Mutating a nanobody against the regulatory protein SoxS

The target was the regulatory protein SoxS from Rhodobacterales: MIRKISALLFLWVASATFSTAGTELVMVEEPGCVYCMRWNTEVGPIYPKTPEGQAAPLRRIDLTESLPADLSFRSRPVFTPTFVLMRDGQEVSRIEGYMGDNLFWGMLGMMFEQNSVHRSGG

The starting nanobody, numbered sequentially: QVQLQESGGGLVQAGGSLRLSCAASGSISSIFAMGWYRQAPGKEREQVAGIFSSGRTFYADSVKGRFTISRDNDTVYLQMNSLKPEDTAVYYCAALALTPDPTRLFPFYWGQGTQVTVSS

The predicted pose of the binder on its target:
């Protein structure tokens, strides 16, 4: 009988650990990138307000500089913009290019689903 | 691999209509979106309209209410009504696939383009 009370306490703690900490969307950009500027205008202002943006907060890096030492890419990005899904600094998947906001949301949703990124709330 | 075959471009007077078609063949089960892009001389290629495999559609603001995208099996149509001179461009069909390869998750396929010219 005593085991049932302990299990309820652990479920509450386990729910608190379902955070998306360490998951981020890395935007690889560079000065003069036309499609980066379009993304910044069309998606950038709303991204942090969405379930996707809360699940994978945006981190920007400049392709013209050395890659951050805390990030492990499968290969050096060669296109801008490139969006890299990182889990604890490790590349899981990427979207190369920006072909419009509606397509971006569709691609992001598929990438998150394929890689078990939870978008709780909405 | 996906192959796209476009048709339906041409010359039309302002206020007129055209219907573009794009037939997809090859590895079409991997396609999750198809659509149309256009490029006017000296401008960047821009999105016009698209349709997901779910049936959900989207449009650029500049064509909303005038253009309608639809799908019949492996063919996507763009009905263009109330055409304006600023709609003059090469229109490209595009298909977006989803693959299990994490390094090439979203391959894009492009048609050869079809010219649409709207005279004033």
């Amino acid at each position: 009988m005593i085991r049932k009370i302990s299990a309820l306490l652990f479920l509450w703690v386990a729910s608190a650990t379902f955070s998306t900490a360490g998951t981020e969307l890395v935007m690889v950009e560079e000065p003069g990138c036309v499609y980066c500027m379009r993304w910044n205008t069309e998606v950038g202002p709303i991204y942090p307000k969405t379930p996707e943006g809360q699940a994978a907060p945006l981190r920007r890096i400049d392709l013209t500089e050395s890659l951050p030492a805390d990030l492990s890419f499968r290969s050096r990005p060669v296109f801008t913009p490139t969006f890299v899904l990182m889990r604890d600094g490790q590349e899981v998947s990427r979207i190369e290019g920006y072909m419009g906001d509606n397509l971006f949301w569709g691609m992001l949703g598929m990438m998150f689903e394929q890689n078990s990124v939870h978008r709780s709330g909405g | 691999q996906v192959q796209l075959q476009e048709s339906g471009g041409g010359l039309v007077q302002a206020g007129g209509s055209l219907r573009l078609s794009c037939a997809a063949s090859g590895s079409i089960s991997s396609i999750f979106a198809m659509g149309w892009y256009r490029q006017a001389p000296g401008k960047e290629r821009e999105q016009v309209a698209g349709i997901f495999s779910s049936g959900r559609t989207f449009y650029a603001d500049s064509v909303k209410g005038r253009f309608t995208i639809s799908r019949d099996n492996d063919t996507v149509y763009l009905q263009m009504n109330s055409l304006k001179p600023e709609d003059t461009a090469v229109y490209y069909c595009a298909a977006l696939a989803l693959t299990p390869d994490p390094t090439r998750l979203f391959p894009f396929y492009w048609g050869q383009g079809t010219q649409v010219t709207v005279s004033s």

All structures here were modeled, so every effect on binding is a prediction and not a measurement.

The first design had phenylalanine in place of Ser29, glycine in place of Thr99, threonine in place of Pro100 and leucine in place of Phe108. Of these binder residues, only Phe108 had steady contacts, with target Met99 and Leu103. The design was predicted to bind much more weakly than its parent, the starting nanobody, and was dropped. It had no reliable pose, and no single mutation could be blamed.

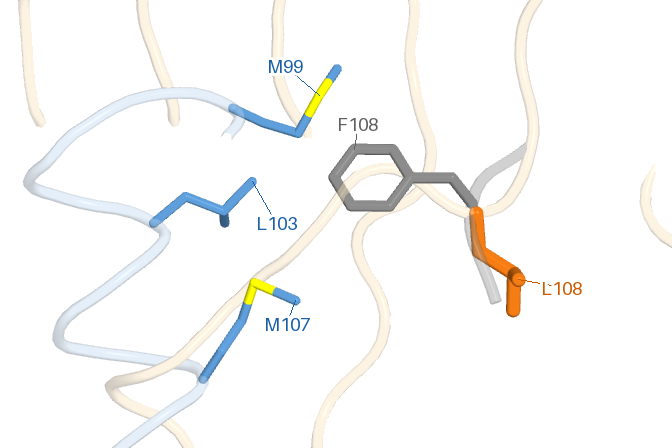
Leucine in place of Phe108, overlaid on the parent's pose near target Met99, Leu103 and Met107, with the old side chain gray, the new one orange and target residues blue. Here and below, any dashes link polar atoms that lie close in one sampled model; the discussion ignores those that don't recur across predictions.

Next came leucine in place of Phe52 in CDR2 and aspartate in place of Phe106 in CDR3. Phe52 had rested on target Gly106, and Phe106 on target Ile95, Met107 and Met110. The pair was predicted to diminish binding sharply and was discarded. No dependable pose emerged. Burying a charge among nonpolar side chains is a plausible cause, though the two mutations were not separated.

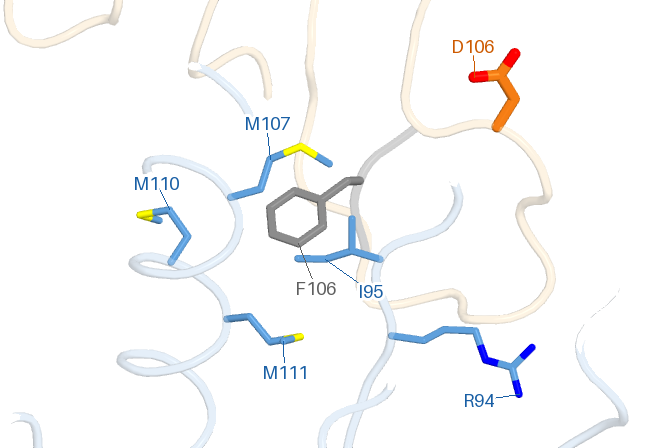
Aspartate in place of Phe106, overlaid on the parent's pose near target Ile95, Met107 and Met110.

Threonine in place of Pro100 was then tried alone, at a CDR3 position with no lasting target contact. This design was predicted to bind more tightly and became the parent. The threonine made no steady contact either, but the backbone of binder Arg45 gained a hydrogen bond to target Tyr35, while binder Phe52 left target Gly106. Removing proline's constraint may have let the loop settle differently.

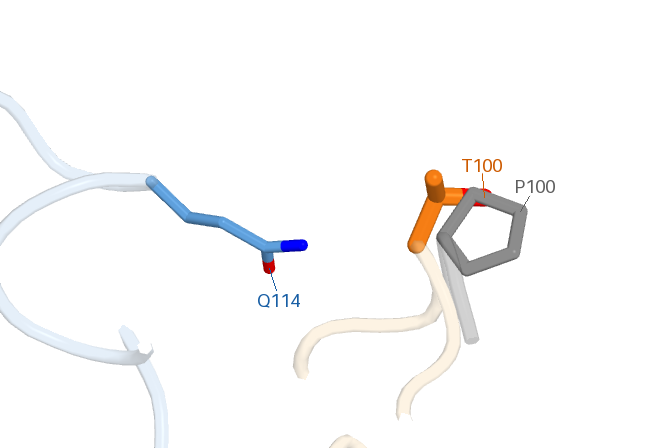
Threonine in place of Pro100, with target Gln114.

Proline in place of Leu105 changed a CDR3 residue that lay against target Met111. Predicted affinity stayed about the same, and the parent was kept. The proline leaned on target Arg94 instead, and the hydrogen bond to target Tyr35 disappeared, so gains and losses may have canceled.

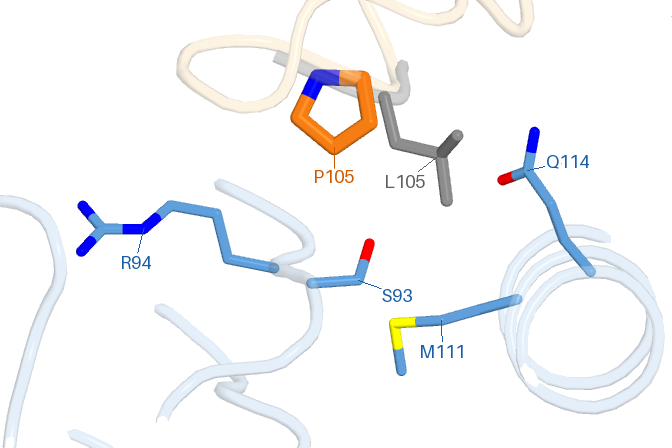
Proline in place of Leu105, with target Arg94 and Met111.

Another design put isoleucine in place of Thr57, a CDR2 residue without a steady partner on the target. It was predicted to bind far more weakly and was set aside. The model gave no trustworthy pose, which the contacts did not explain.

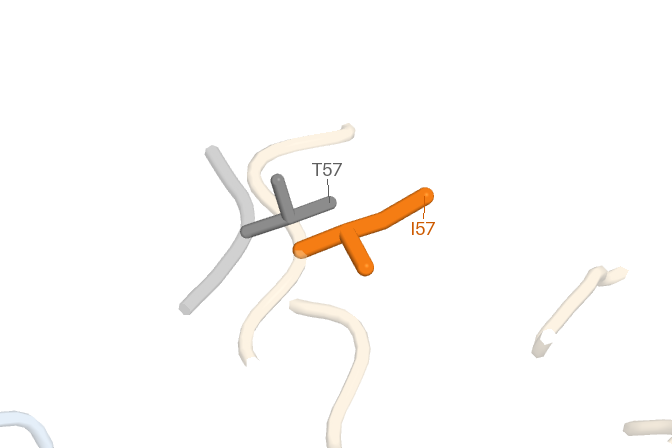
Isoleucine in place of Thr57, with no target residue near enough to show.

Valine in place of Phe32 was combined with asparagine in place of Leu96. In the parent, Phe32 of CDR1 covered target Gly106 and Met110, and Leu96 of CDR3 met target Met107. Together the mutations were expected to reduce affinity greatly, and neither was kept. The pose became uncertain. Losing an aromatic ring and adding a polar amide probably suited this nonpolar helix poorly, but their separate effects were unknown.

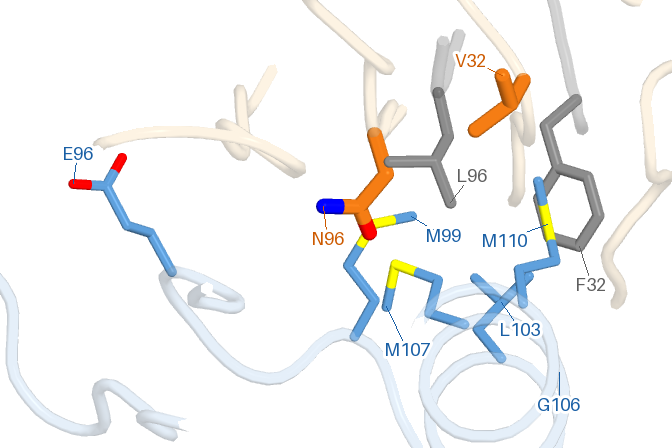
Asparagine in place of Leu96 and valine in place of Phe32, near target Gly106, Met107 and Met110.

The following design carried valine in place of Thr103, a CDR3 residue lying against target Arg74. Little change in affinity was expected, so the parent stood. Valine only grazed the arginine, and the hydrogen bond to target Tyr35 was lost. Neither that bond nor the threonine's hydroxyl seemed essential.

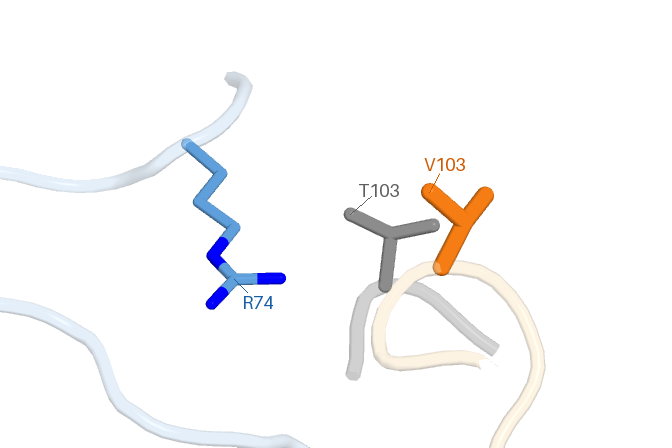
Valine in place of Thr103, with target Arg74.

Glycine in place of Ala97 removed a CDR3 methyl group that had no regular contact with the target. The mutation was predicted to boost binding and was carried forward. Glycine made no steady contact itself, but binder Phe52 returned to target Gly106 and binder Pro102 reached target Ser93. Meanwhile, binder Glu44 left target Val34, and the bond to target Tyr35 was lost. The benefit was probably indirect, through a more pliable loop base.

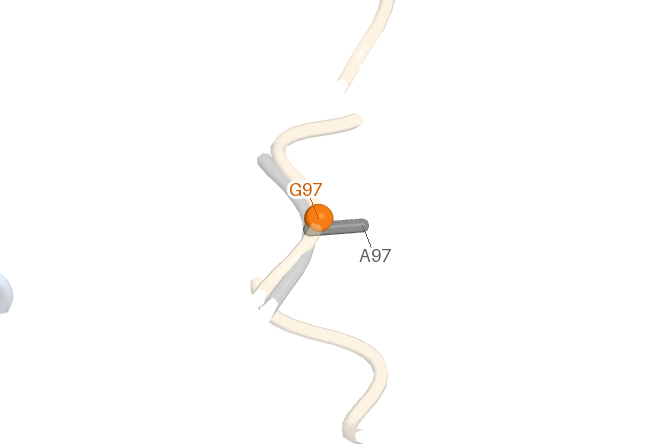
Glycine in place of Ala97, with no target residue near enough to show.

Phenylalanine in place of Ala33 in CDR1 came with serine in place of Arg56 in CDR2. The old residues had only brushed target Leu103 and Gly106, respectively. The pair was expected to enhance affinity, and this design became the parent. Phe33 packed against target Leu103, binder Phe32 gained target Met107, and Ser56 had no steady contact. Binder Gln47 lost its hydrogen bond to the target Met99 backbone, and binder Pro102 its packing against target Arg74. The ring may have filled space beside the leucine, although it was not tested alone.

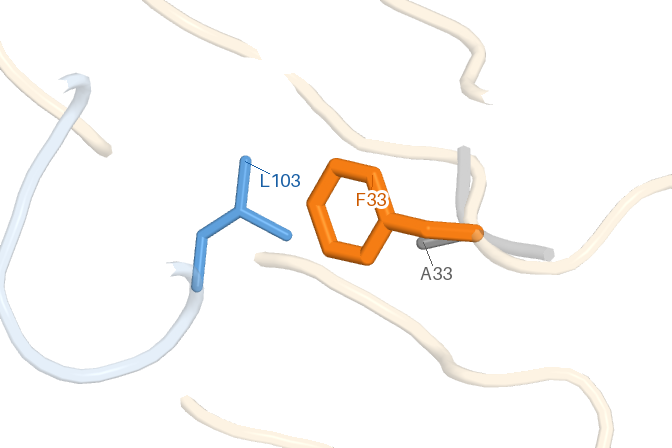
Phenylalanine in place of Ala33, with target Leu103.

The next design restored arginine in place of Ser56 and added, in CDR3, alanine in place of Leu96, glycine in place of Thr99 and proline in place of Leu105. Ser56 had no steady partner, Leu96 lay on target Leu103 and Met107, Thr99 skimmed target Gln114, and Leu105 met target Met111. The combination was predicted to bind more tightly and replaced the parent.

Arg56 lightly touched target Gly106, Ala96 and Gly99 had no steady contacts, and Pro105 sat against target Arg94. Binder Phe106 now reached target Met111. Binder Phe32 left target Gly106, binder Thr103 left target Arg74, and binder Pro102 lost a backbone hydrogen bond to target Ser93. A reshaped CDR3 may have seated Phe106 better, but no one mutation could be credited, and the proline alone had earlier made little predicted difference.

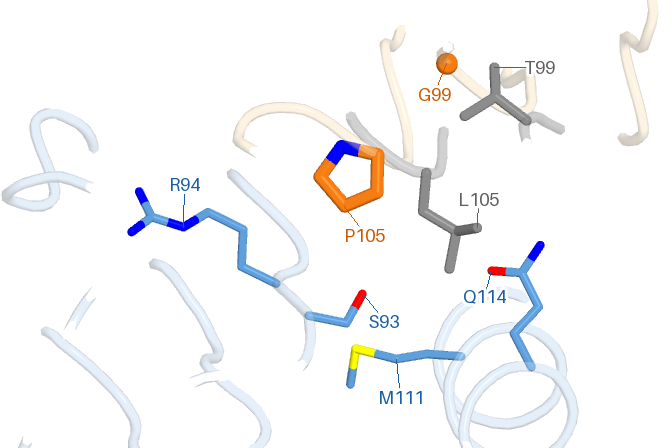
Proline in place of Leu105 and glycine in place of Thr99, with target Arg94, Met111 and Gln114.

Isoleucine in place of Thr57 was tried on this parent, where the threonine still had no steady target contact. This time predicted binding was essentially unchanged, and the mutation was not adopted. Isoleucine also stayed clear of the target. The earlier loss may have reflected that parent or an uncertain model, not a need for threonine.

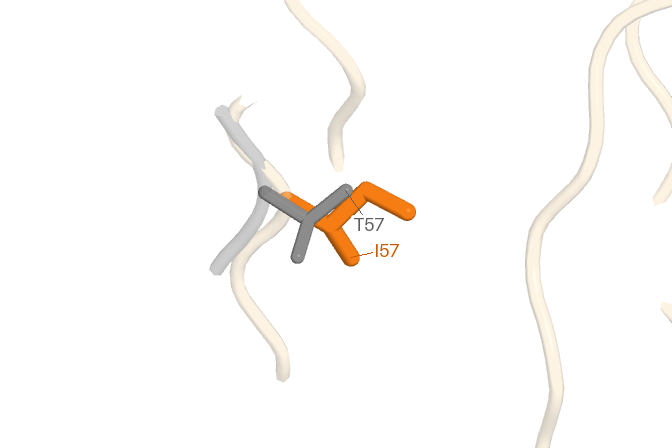
Isoleucine in place of Thr57, with no target residue in range.

Leucine in place of Phe108 was tested alone, replacing the CDR3 ring that lay on target Met99 and Leu103. The design was predicted to bind about as tightly as the parent, which was retained. Leucine kept target Met99 and traded Leu103 for Met107, suggesting that this site needed no aromatic ring.

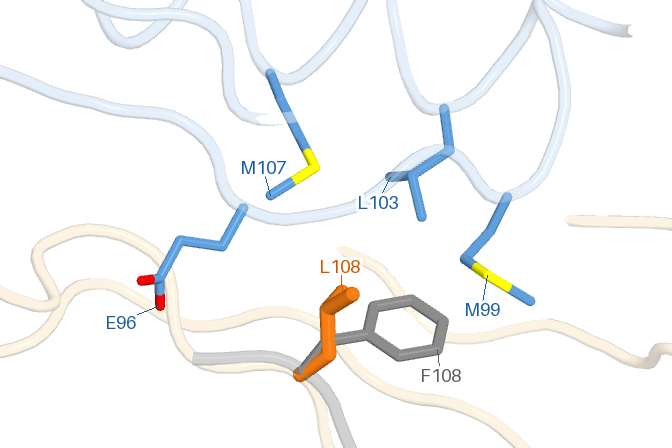
Leucine in place of Phe108, with target Met99, Leu103 and Met107.

Tyrosine in place of Leu98 enlarged a CDR3 side chain resting on target Met110. No real shift in affinity was expected, and leucine stayed. Tyrosine held Met110 and extended to target Gln114, but that extra reach apparently added little.

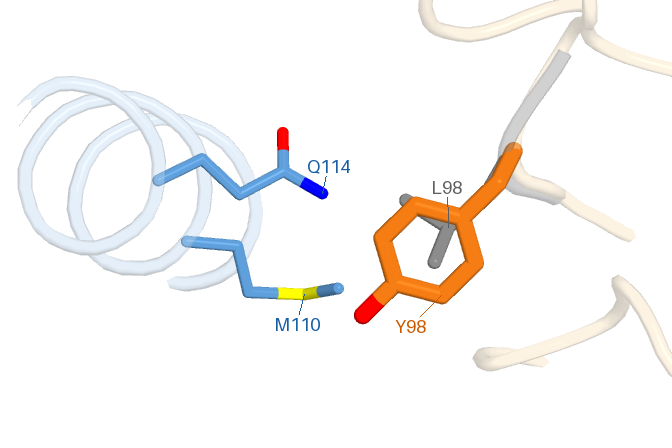
Tyrosine in place of Leu98, with target Met110 and Gln114.

Leucine in place of Phe106 removed the binder ring that now spanned target Ile95, Met107, Met110, Met111 and Gln114. It was predicted to diminish binding greatly and was rejected. Leucine retained only Met111 of those partners and formed a backbone-to-backbone hydrogen bond with target Arg94. Binder Phe32, Gln47 and Pro105 picked up target Gly106, Gly100 and Glu96, respectively, while binder Phe52 lost target Leu103. The smaller side chain probably left the pocket between strand and helix underfilled, and the new contacts did not compensate.

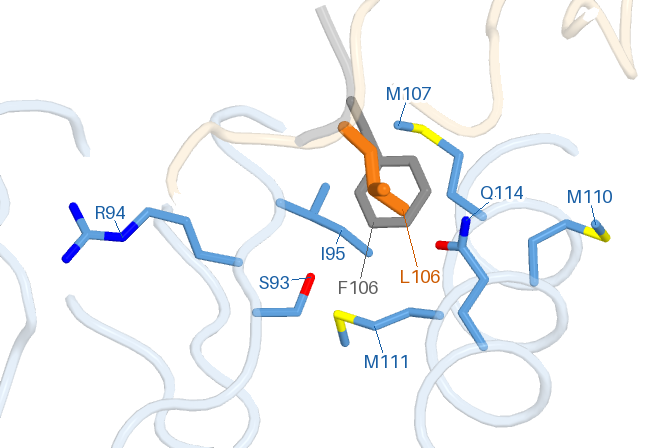
Leucine in place of Phe106, with target Arg94, Ile95, Met107, Met110, Met111 and Gln114.

Histidine in place of Leu98 brought a polar ring to the binder position that touched target Met110. Predicted binding remained level with the parent, which was kept. Histidine preserved that packing and hydrogen-bonded to target Gln114, and binder Thr103 regained target Arg74. The new bond may merely have replaced bonds to water.

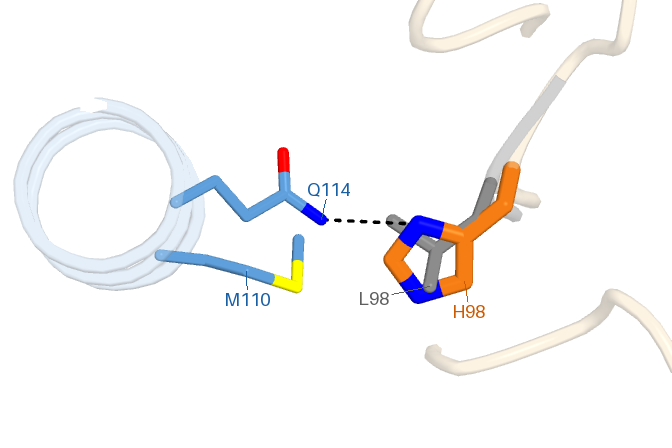
Histidine in place of Leu98, with target Met110 and Gln114.

Threonine in place of Ile28 was paired with leucine in place of Phe108. Ile28 in CDR1 had no steady contact, whereas Phe108 lay on target Met99 and Leu103. Affinity was expected to hold roughly steady, and the pair was not taken forward. Thr28 stayed off the target and Leu108 settled on target Met107, again suggesting some freedom in how this nonpolar patch was covered.

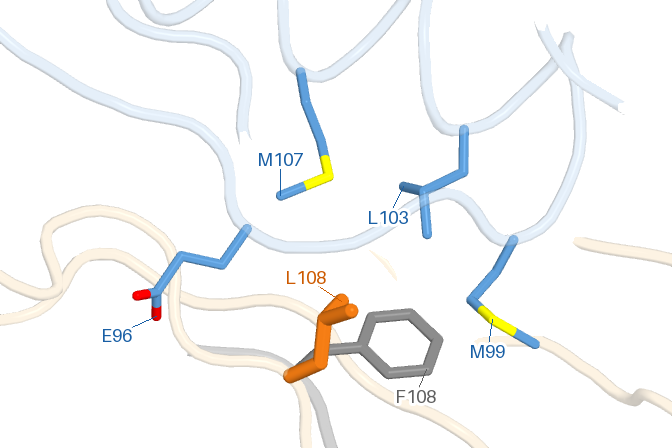
Leucine in place of Phe108, with target Met99, Leu103 and Met107.

Valine in place of Phe106 put a short, branched side chain where the binder's ring had met target Ile95, Met107, Met110, Met111 and Gln114. The design was predicted to bind much more weakly and was abandoned. No reliable pose was found. Like leucine, valine was probably too small to fill the pocket.

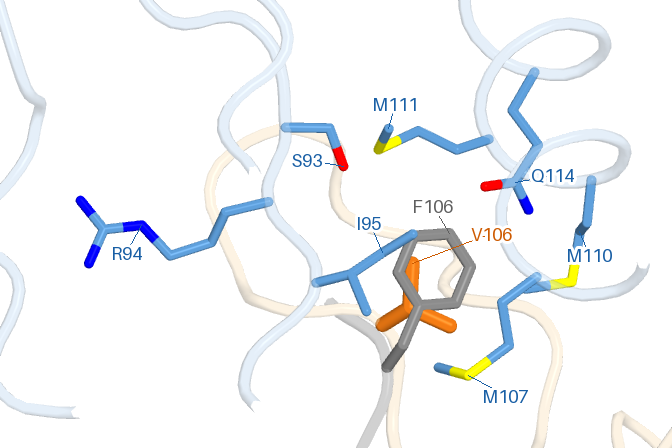
Valine in place of Phe106, near target Ile95, Met107, Met110, Met111 and Gln114.

Threonine in place of Ile28 was also combined with isoleucine in place of Thr57, both binder positions lacking steady target contacts. The mutations were predicted to leave binding much as it was, and the parent remained. Neither new residue engaged the target, which likely accounted for the lack of effect.

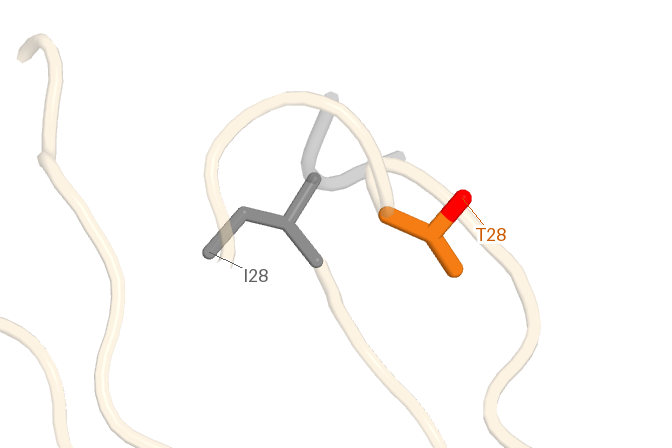
Threonine in place of Ile28, with the parent overlaid on the new pose and no target residue near enough to show.

The best design overall carried phenylalanine in place of Ala33, alanine in place of Leu96, glycine in place of both Ala97 and Thr99, threonine in place of Pro100 and proline in place of Leu105. It was predicted to bind far more tightly than the starting nanobody, and its interface was modeled with confidence.

Its sequence was: QVQLQESGGGLVQAGGSLRLSCAASGSISSIFFMGWYRQAPGKEREQVAGIFSSGRTFYADSVKGRFTISRDNDTVYLQMNSLKPEDTAVYYCAAAGLGTDPTRPFPFYWGQGTQVTVSS

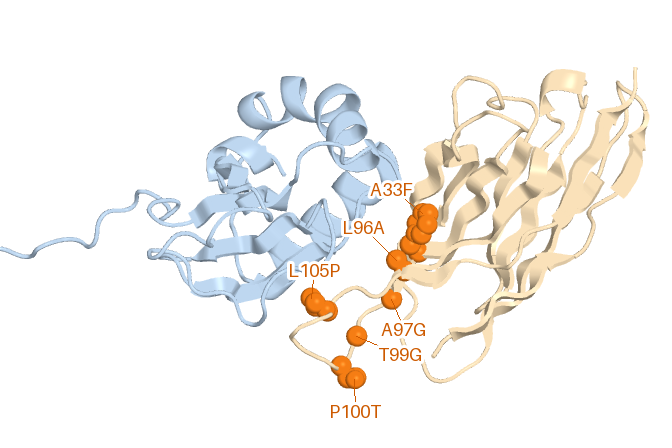
The whole final complex, with the target pale blue, the binder pale orange and side chains that differ from the start as orange spheres.

Above all, the predictions favored a large aromatic side chain at binder position 106, lying between target Ile95 on a strand and Met107, Met110, Met111 and Gln114 on a helix. More nonpolar cover came from binder Phe32 on target Met107 and Met110, Phe33 on Leu103, Phe52 on Leu103 and Gly106, and Phe58 on Asn102. Binder position 108, by target Met99, accepted phenylalanine or leucine. Position 98, on target Met110, accepted leucine, tyrosine or histidine, with no predicted reward for reaching Gln114.

Polar contacts completed the modeled interface, though their individual worth went untested. Binder Glu44 and Arg104 formed salt bridges with target Arg38 and Glu96, respectively. Binder Tyr37 hydrogen-bonded to the target Met99 backbone and binder Gln47 to target Asp101, while the backbones of binder Arg45 and Pro102 bonded to target Arg38 and Arg74.

Within CDR3, the predictions favored glycine at 97 and threonine at 100, probably for loop shape, while Ala96, Gly99 and Pro105 were supported only as part of a group. They argued against shrinking Phe106 and, less directly, against a charge there or against stripping the aromatic rings from binder positions 32 and 52.